Substitutions in a Nanobody Modelled Against a Putative Hydrolase from Leptospira

The target is a putative hydrolase from Leptospira, and the sequence used may be only one domain of it. The binder is a nanobody, a single antibody domain that meets its target mainly through three loops, CDR1 to CDR3.

Target sequence: MLPYQSFVNQLSRDFDAIPDTSETKSGVIFPLFGSKETAEGIILTERAKHLKSHPGQISFPGGVMETSDPNLLVTALREWEEEMGVERTALDILGKLQGLHTRTGFHITPFLAKYDGDFTFSQNKDEVERIILLPFSDLWTRPFYAIQIPGREPNHFAYYFDLPDGLLWGATCEMILRFLKEHSPFDRSPQIVQPNLTKPPYLDPKSL

Starting binder sequence: EVQLVESGGGLVQAGGSLRLSCVASGIGYNLKSMAWYRQPPGNERDWVATILRFTSSPADSVKGRFTVSRDNAKNTLYLQMNSLEPEDTATYYCWDITYSIWGQGTLVTVSS

Folding the sequences together gives this model.
């Protein structure tokens, strides 16, 4: 449970700004659900299994900026509508979070939003396998791991949550962890484990 | 079709005040999440202030001097500008965040 008043005044609200980077720019909605006054969890998607990139991964709704998008918030809102089948007016935009640079050459800008609608989404099955409701209680209680990915710099860890809905990792997990560190009392230390796969996701939850 | 029309710009001496208005029109349209941006002559647009359903945020450069507000009954967004400085000279635009709709702008010139 996170009261909106505990963090909303800290957020950037220059929504038209575009990151000064040569990376491929993308925008995602970081959608919170809960009561009128408190955030209780995060709405995520499971990517469709036939997609070429990141099939079956837990991710935020969003995508790559198109030439017709005047800014990344428009990108994120357009992708939200396309993927979730819900109008953007169901979102109250709270602020812009710090962007994330991925190893694959993307810059991801997350837009924190409050979702006030019901959970009867009409998701686009070509892009979204299912909708995932991630309660904050799972982030405090579920197994939380770190690994050092083989061949990467020492002390660079990848972080994982073993959730009921699947493995949360990668850019999505990193954006969630940044949010929790900056805007919540979250202070868990991960269990450091050895990688047991040589390629992504590097950690097989079945072997834990 | 939603339209946003700004007004209230003009010439003002440094230290003075102006209030900008942005009137929204369109069938079924109601103000929700709105912002003010400004474009100084020869420069890119700068963020001025944002108003959301339950909070508002000025940019650091105008904090304490500018206040954004709205009157939902009139579908009108306001920008109260106090203690104006020559660097506040710009064309001021209102913006609907949800649909990315821009007004045509109103010019504010602050003389020293």
């Amino acid at each position: 449970m996170l009261p909106y008043q505990s963090f909303v005044n800290q957020l950037s609200r220059d929504f038209d700004a575009i990151p000064d980077t040569s990376e491929t720019k993308s925008g995602v909605i970081f959608p919170l659900f809960g009561s009128k006054e408190t955030a209780e969890g995060i709405i995520l998607t499971e990517r469709a299994k036939h997609l070429k990139s990141h099939p079956g991964q837990i991710s935020f709704p969003g995508g790559v900026m198109e030439t017709s998008d005047p800014n990344l918030l428009v990108t994120a809102l357009r992708e939200w509508e396309e993927e979730m089948g819900v109008e953007r007016t169901a979102l109250d935009i709270l602020g812009k979070l710090q962007g994330l640079h991925t190893r694959t050459g993307f810059h991801i800008t997350p837009f924190l939003a409050k979702y006030d609608g019901d959970f009867t989404f009409s998701q686009n099955k070509d892009e979204v396998e299912r909708i995932i409701l991630l309660p904050f209680s799972d982030l405090w209680t579920r197994p939380f791991y770190a690994i050092q990915i083989p061949g990467r710099e020492p002390n660079h860890f990848a972080y994982y949550f073993d959730l009921p809905d699947g493995l949360l990792w990668g850019a999505t997990c990193e954006m969630i962890l940044r949010f929790l560190k900056e805007h919540s009392p979250f202070d868990r230390s991960p269990q450091i484990v050895q990688p047991n796969l040589t390629k992504p996701p590097y950690l097989d939850p079945k072997s834990l | 079709e939603v339209q946003l029309v700004e007004s209230g710009g003009g010439l003002v001496q440094a230290g003075g005040s102006l209030r900008l208005s942005c009137v929204a029109s369109g069938i079924g349209y109601n103000l929700k999440s709105m912002a003010w941006y400004r474009q100084p002559p020869g420069n890119e647009r700068d963020w001025v202030a944002t108003i959301l359903r339950f909070t508002s945020s000025p940019a650091d450069s105008v904090k304490g001097r500018f206040t954004v507000s709205r009157d939902n009954a009139k579908n009108t967004l306001y920008l109260q500008m106090n203690s104006l400085e020559p660097e506040d000279t710009a064309t001021y635009y209102c913006w609907d965040i949800t649909y990315s709709i821009w007004g045509q702008g109103t010019l504010v010139t602050v003389s020293s």

Residues are numbered sequentially along each chain, not by an antibody scheme. The structures and the outcomes below were all computed, and no experiment has tested them.

The first trial made the substitution Tyr99Asp in CDR3, with the starting design as the reference. Tyr99 lay against the target's Arg88 and Thr89. Mutant Tyr99Asp; the target binding was predicted to be plainly diminished, so the reference stayed. The variant could not be placed on the target with confidence. Asp lacks the broad aromatic ring of Tyr, and the loss of that packing surface probably mattered more than any attraction between Asp and Arg88.

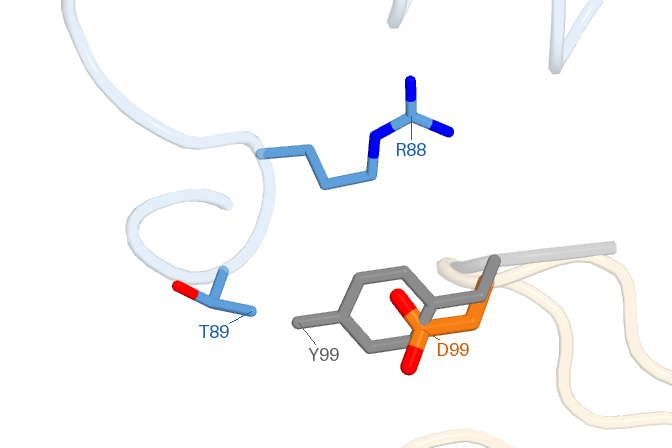
Tyr99Asp, with the old side chain in gray, the new one in orange and the target's Arg88 and Thr89 in blue. Only one of the repeated predictions is pictured each time, with dashes for its possible hydrogen bonds; the text counts only contacts that most of the models share.

The second trial joined two neighboring CDR3 substitutions, Ile97Tyr + Thr98Phe. In the reference, Ile97 packed on the target's Phe15, while Thr98 touched Arg88 and gave it a hydrogen bond through its own backbone. Following Ile97Tyr + Thr98Phe, the target was predicted to be bound far worse than by the reference, which was kept. No reliable placement emerged for the variant. Both new side chains are much bulkier, and crowding is a likely cause, though the trial cannot say which of the two did the harm.

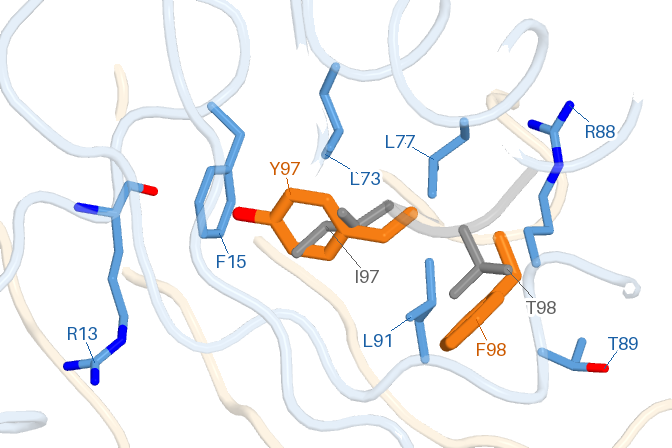
Ile97Tyr + Thr98Phe laid onto the earlier design's pose, near target residues including Phe15, Leu73, Arg88 and Thr89.

The third trial changed CDR2 at two places, Leu52Ser + Thr55Ile. Leu52 packed on the target's Arg13 and Leu94, and Thr55 hydrogen-bonded to Asn9. Of the two, the reference and the Leu52Ser + Thr55Ile variant, the better binder of the target was predicted to be neither, and the reference was retained. Ser52 now hydrogen-bonded to Asp92, and Ile55 packed on Val8, Arg13 and Leu94. Against this, the binder's Lys32 and Arg53 lost their salt bridges with Asp92, and Trp95 lost its contact with Asn71. The greasy contact given up at 52 was probably offset in part by the one gained at 55.

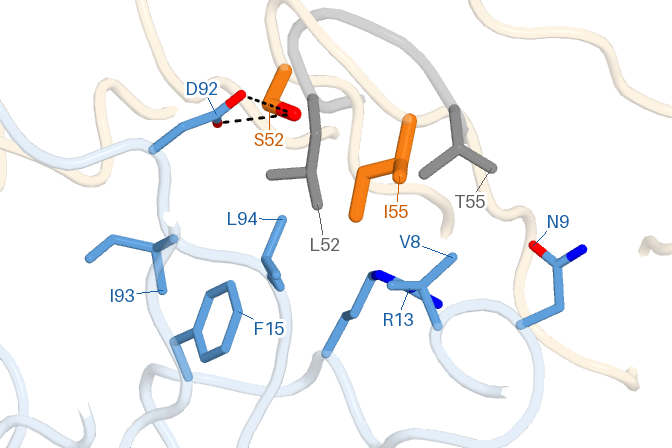
Leu52Ser + Thr55Ile, with target residues including Asn9, Arg13, Asp92 and Leu94.

The fourth trial made the substitution Ser100Trp in CDR3. Ser100 sat near the target's Pro70, Asn71 and Val74, with only slight contact. For Ser100Trp, the model expected binding to fall, and by a large margin, so the reference did not change. The variant had no trustworthy bound arrangement. Trp is far larger than Ser, and the likeliest reading is that this spot had no room for it.

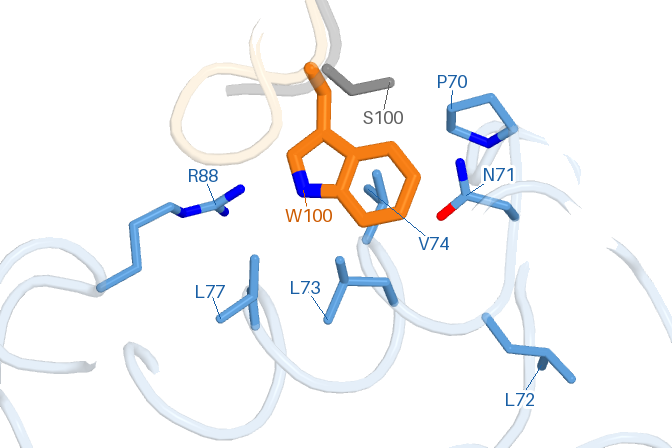
Ser100Trp laid onto the earlier design's pose, near target residues including Pro70, Asn71 and Val74.

The fifth trial paired a CDR2 substitution with one in CDR3, Thr55Ser + Ile97Leu. Thr55 hydrogen-bonded to the target's Asn9, and Ile97 packed on Phe15. As far as binding the target goes, Thr55Ser + Ile97Leu was predicted to be beneficial, a plain gain, and this variant became the new reference. Ser55 hydrogen-bonded to Arg13 instead, and Leu97 reached Leu73 as well as Phe15. The binder's Thr50 also came to pack on Phe15, while Lys32 lost its salt bridge with Asp92. The added greasy contact at 97 may have helped, but the two substitutions were not tested apart.

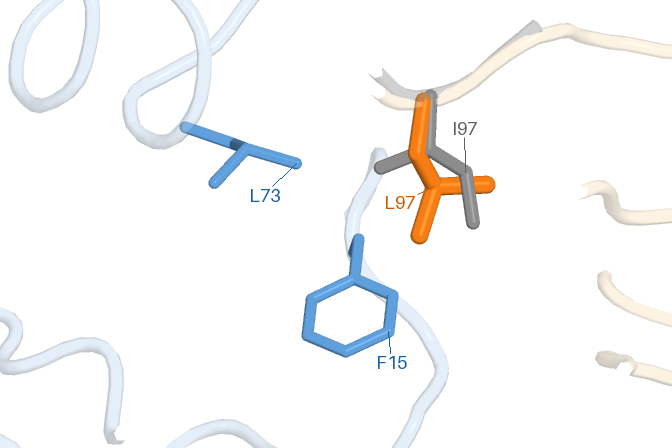
Ile97Leu, one of the two substitutions in this trial, with the target's Phe15 and Leu73.

The sixth trial made the substitution Thr50Met in CDR2. Thr50 used its side chain to hydrogen-bond to the backbone of the target's Arg13, and it packed on Arg13 and Phe15. Thr50Met was predicted probably to impair binding, and severely, so the reference from the fifth trial stood. The modelling gave no dependable position for the variant. Met is longer than Thr and has no hydroxyl, so it could not have kept that hydrogen bond, which is a plausible reason for the drop.

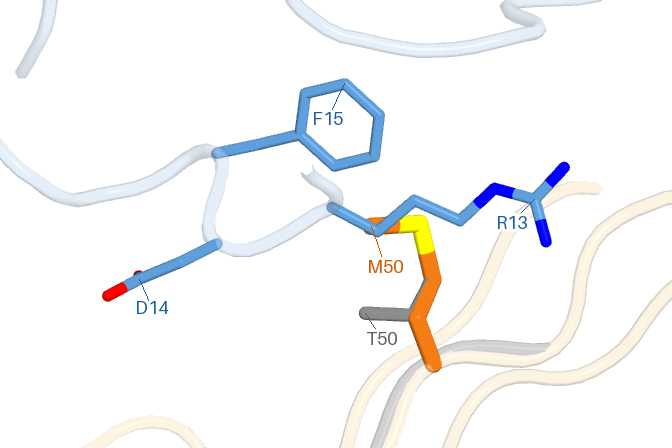
Thr50Met laid onto the earlier design's pose, beside the target's Arg13, Asp14 and Phe15.

The seventh trial made the substitution Arg53Ser in CDR2. Arg53 formed salt bridges with the target's Asp92 and Asp116, but it also lay close to Lys114, which carries the same charge. Mutant Arg53Ser; the target binding was predicted to be greatly enhanced, and the variant became the reference. Ser53 hydrogen-bonded to Asp92. Around it, Lys32 gained a hydrogen bond to the backbone of Leu91 and packed on Asp92, and Leu52 reached Phe15. Relief from the like charge of Lys114 may have outweighed the two lost salt bridges.

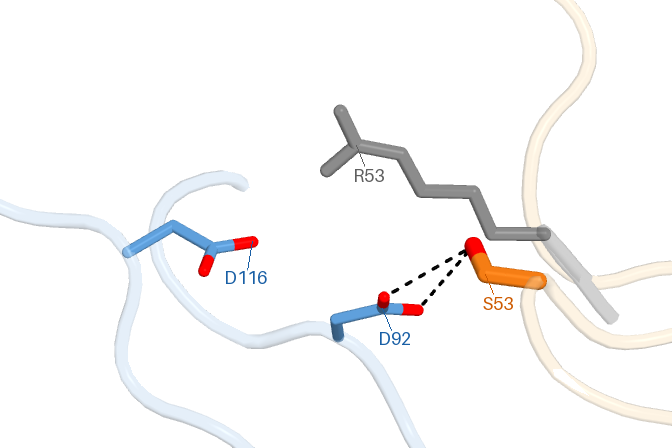
Arg53Ser, with the target's Asp92 and Asp116.

The eighth trial made the substitution Leu52Glu in CDR2. Leu52 packed on the target's Arg13, Phe15 and Leu94. Following Leu52Glu, the target was predicted to be bound far worse than by the reference, which was left as it was. Glu52 formed a salt bridge with Arg13, and new polar contacts appeared from Lys32 to Asp116 and from Ser33 to Asp92 and Ile93. However, residue 52 no longer touched Phe15 or Leu94, and Thr50 also lost Phe15. A charged side chain is poorly suited to greasy neighbors, and the new salt bridge probably did not make up for that.

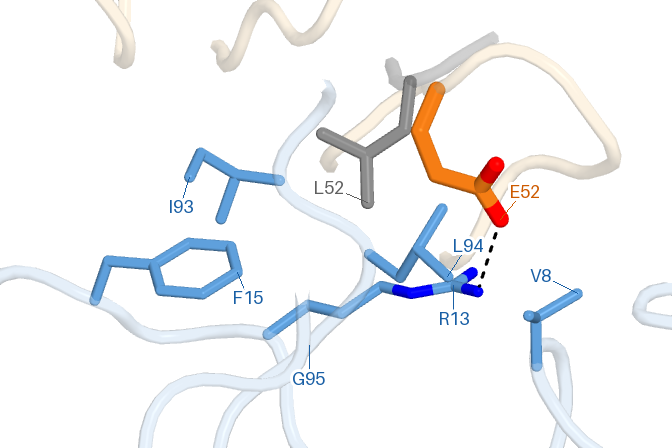
Leu52Glu, with target residues including Arg13, Phe15 and Leu94.

The ninth trial combined Phe54Lys in CDR2 with Thr98Leu in CDR3. Phe54 packed on the target's Tyr4, Gln5, Leu94 and Lys114, and its backbone hydrogen-bonded to Gln5. Thr98 packed on Arg88 and Thr89, with a backbone hydrogen bond to Arg88. Of the two, the reference and the Phe54Lys + Thr98Leu variant, the better binder of the target was predicted to be the reference, by a wide margin. Lys54 made only faint contact with Gln5, Lys36 and Glu37, whereas Leu98 kept all the contacts of Thr98. The loss of the aromatic packing at 54 is thus the likelier culprit, though neither substitution was tried alone.

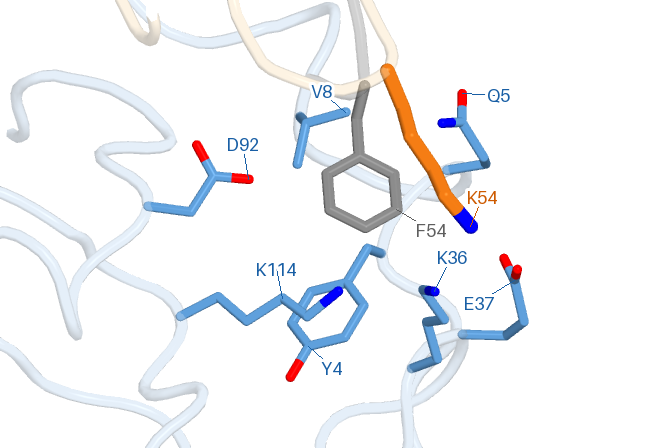
Phe54Lys, one of the two substitutions in this trial, with target residues including Tyr4, Gln5, Lys36 and Lys114.

The tenth trial returned to position 53 with Ser53Asp. Ser53 hydrogen-bonded to the target's Asp92. For Ser53Asp, the model expected binding to fall sharply, and the reference was unchanged. It could not settle the variant on the target. Asp53 would bring a negative charge to a site that already holds the negative Asp92, and repulsion between them is the probable reason.

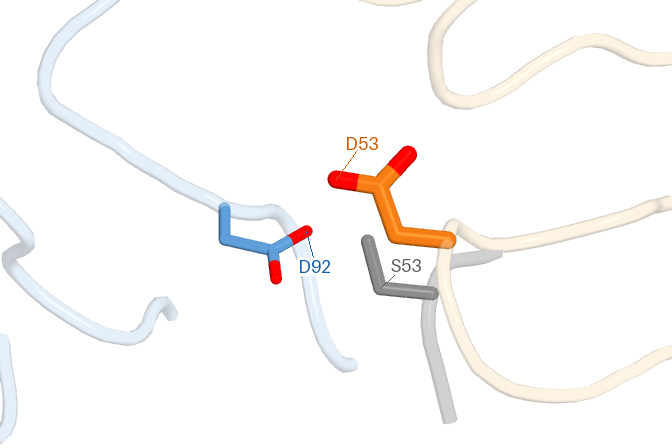
Ser53Asp laid onto the earlier design's pose, beside the target's Asp92.

The eleventh trial made the substitution Ser33Glu in CDR1. Ser33 packed on the target's Ile93. As far as binding the target goes, Ser33Glu was predicted to be strongly detrimental, and the reference remained in place. Glu33 still packed on Ile93 and gained a hydrogen bond to its backbone, and Lys32 formed a salt bridge with Asp92. Yet Glu33 also lay near Asp92, a like charge. Ser53 lost its hydrogen bond to Asp92, Leu52 its contact with Phe15, and Phe54 its contact with Gln5. Repulsion from Asp92 probably disturbed this part of the interface.

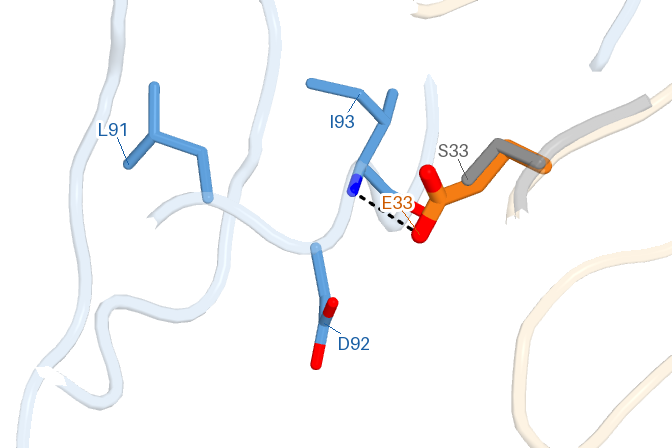
Ser33Glu, with the target's Leu91, Asp92 and Ile93.

The twelfth trial combined two CDR3 substitutions, Trp95Phe + Thr98Ile. Trp95 packed on the target's Phe15, Asp16 and Asn71, and Thr98 on Arg88 and Thr89, with its backbone hydrogen bond to Arg88. Trp95Phe + Thr98Ile was predicted probably to impair binding, plainly but not drastically, so the reference held. Phe95 barely met Asn71 and lost the rest, while Ile98 kept the old contacts and added Ile93. Lys32 exchanged its contacts with Leu91 and Asp92 for a salt bridge with Asp116. The smaller ring at 95 may explain the decline, but the pairing leaves this open.

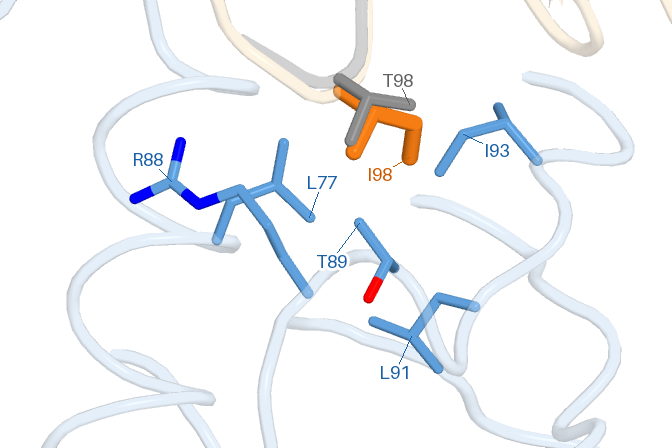
Thr98Ile, one of the two substitutions in this trial, with target residues including Arg88, Thr89 and Ile93.

The thirteenth trial made the substitution Leu97Phe in CDR3. Leu97 packed on the target's Phe15, Leu73 and Ile93. Mutant Leu97Phe; the target binding was predicted to be greatly diminished, and the reference was not replaced. Phe97 touched the same three residues, so its own contacts do not explain the result. Elsewhere, Lys32 lost its contacts with Leu91 and Asp92, and Thr50 lost Phe15. The larger ring may have shifted the binder slightly at the expense of these neighbors.

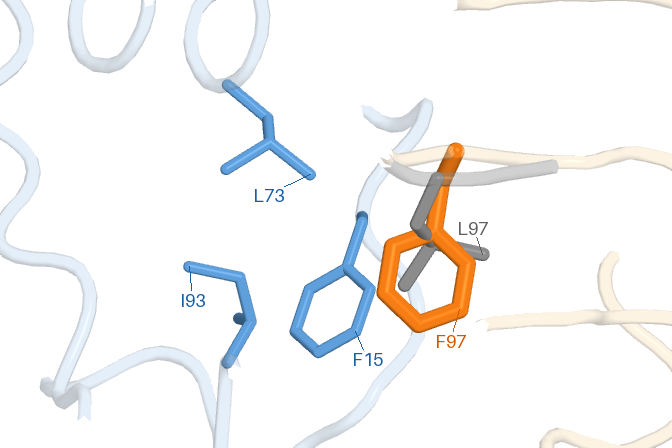
Leu97Phe, with the target's Phe15, Leu73 and Ile93.

The fourteenth trial combined two CDR2 substitutions, Ser53Thr + Ser57Gly. Ser53 hydrogen-bonded to the target's Asp92, and Ser57 hydrogen-bonded to Arg13 and packed on it. Following Ser53Thr + Ser57Gly, the target was predicted to be bound better than by the reference, a plain improvement, and the variant took its place. Thr53 kept the hydrogen bond to Asp92. Gly57 hardly met Arg13, and Ser55 lost its hydrogen bond to the same residue. The listed contacts became fewer, so they do not account for the gain, nor can it be assigned to either substitution.

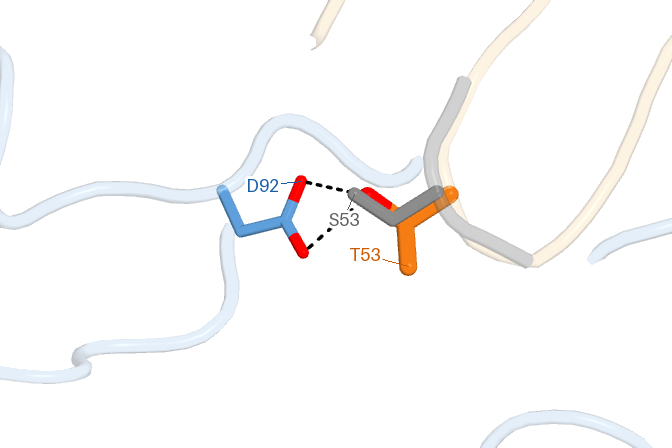
Ser53Thr, one of the two substitutions in this trial, with the target's Asp92.

The fifteenth trial combined Gly57Phe in CDR2 with Ser100Thr in CDR3. Gly57 lay beside the target's Arg13 with little contact, and Ser100 was similarly placed near Pro70 and Val74. Of the two, the reference and the Gly57Phe + Ser100Thr variant, the better binder of the target was predicted to be the reference, by a large margin. Phe57 packed on Arg13, and Thr100 packed on Leu73 and Val74 and hydrogen-bonded to Arg88. Meanwhile Thr50 and Leu52 lost Phe15, and Phe54 lost its backbone hydrogen bond to Gln5. Added bulk may have displaced these established contacts, but which substitution was responsible is unknown.

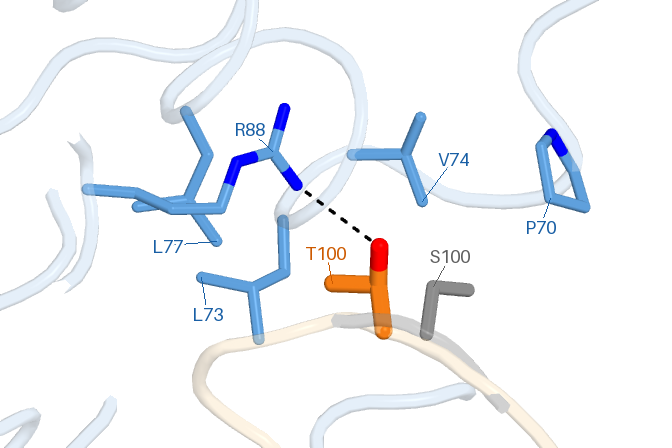
Ser100Thr, one of the two substitutions in this trial, with target residues including Leu73, Val74 and Arg88.

The best design overall was therefore the variant from the fourteenth trial, predicted to bind far better than the starting design. It differs from the start by Arg53Thr, Thr55Ser, Ser57Gly and Ile97Leu.

Final binder sequence: EVQLVESGGGLVQAGGSLRLSCVASGIGYNLKSMAWYRQPPGNERDWVATILTFSSGPADSVKGRFTVSRDNAKNTLYLQMNSLEPEDTATYYCWDLTYSIWGQGTLVTVSS

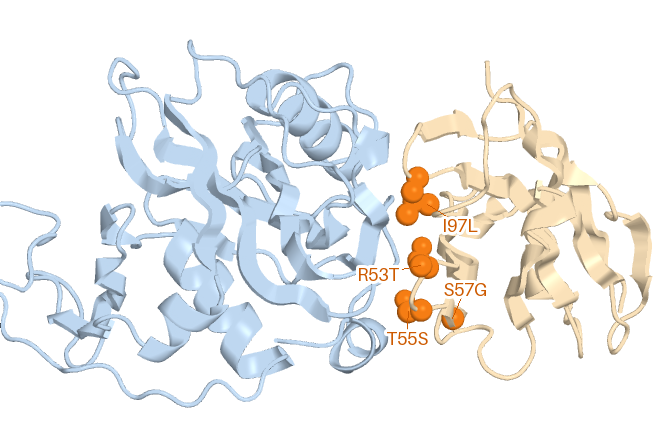
The whole final complex, with the target in pale blue, the binder in pale orange and the side chains that differ from the start as orange spheres.

Taken together, the predictions favor a binder that sets greasy and aromatic side chains against the target's Phe15, Leu73, Ile93 and Leu94, and small polar ones near Asp92. Position 97 favors Leu; Phe was far worse there even alone. Position 52 favors Leu over Glu, although Ser was tolerated when Ile55 came with it. Tyr99 is better kept than exchanged for Asp. Phe54 and Trp95 also appear valuable, but their replacements were tried only in pairs.

Position 53 favors a small hydroxyl side chain, Ser or Thr, over either charge: Arg was much poorer than Ser, and so was Asp. Thr50 should stay, since Met was far worse. Negative charge is best avoided at 33 and 53, both close to Asp92. Lys32, Tyr37 and Trp47 make polar contacts in the final model and are sensible to keep, though none was varied. Bulk is a risk at position 100, where Trp failed alone, and perhaps at 57, where Phe was tested only alongside Ser100Thr. Finally, a new contact is not in itself a gain: several variants added salt bridges or hydrogen bonds and were still predicted to bind far worse.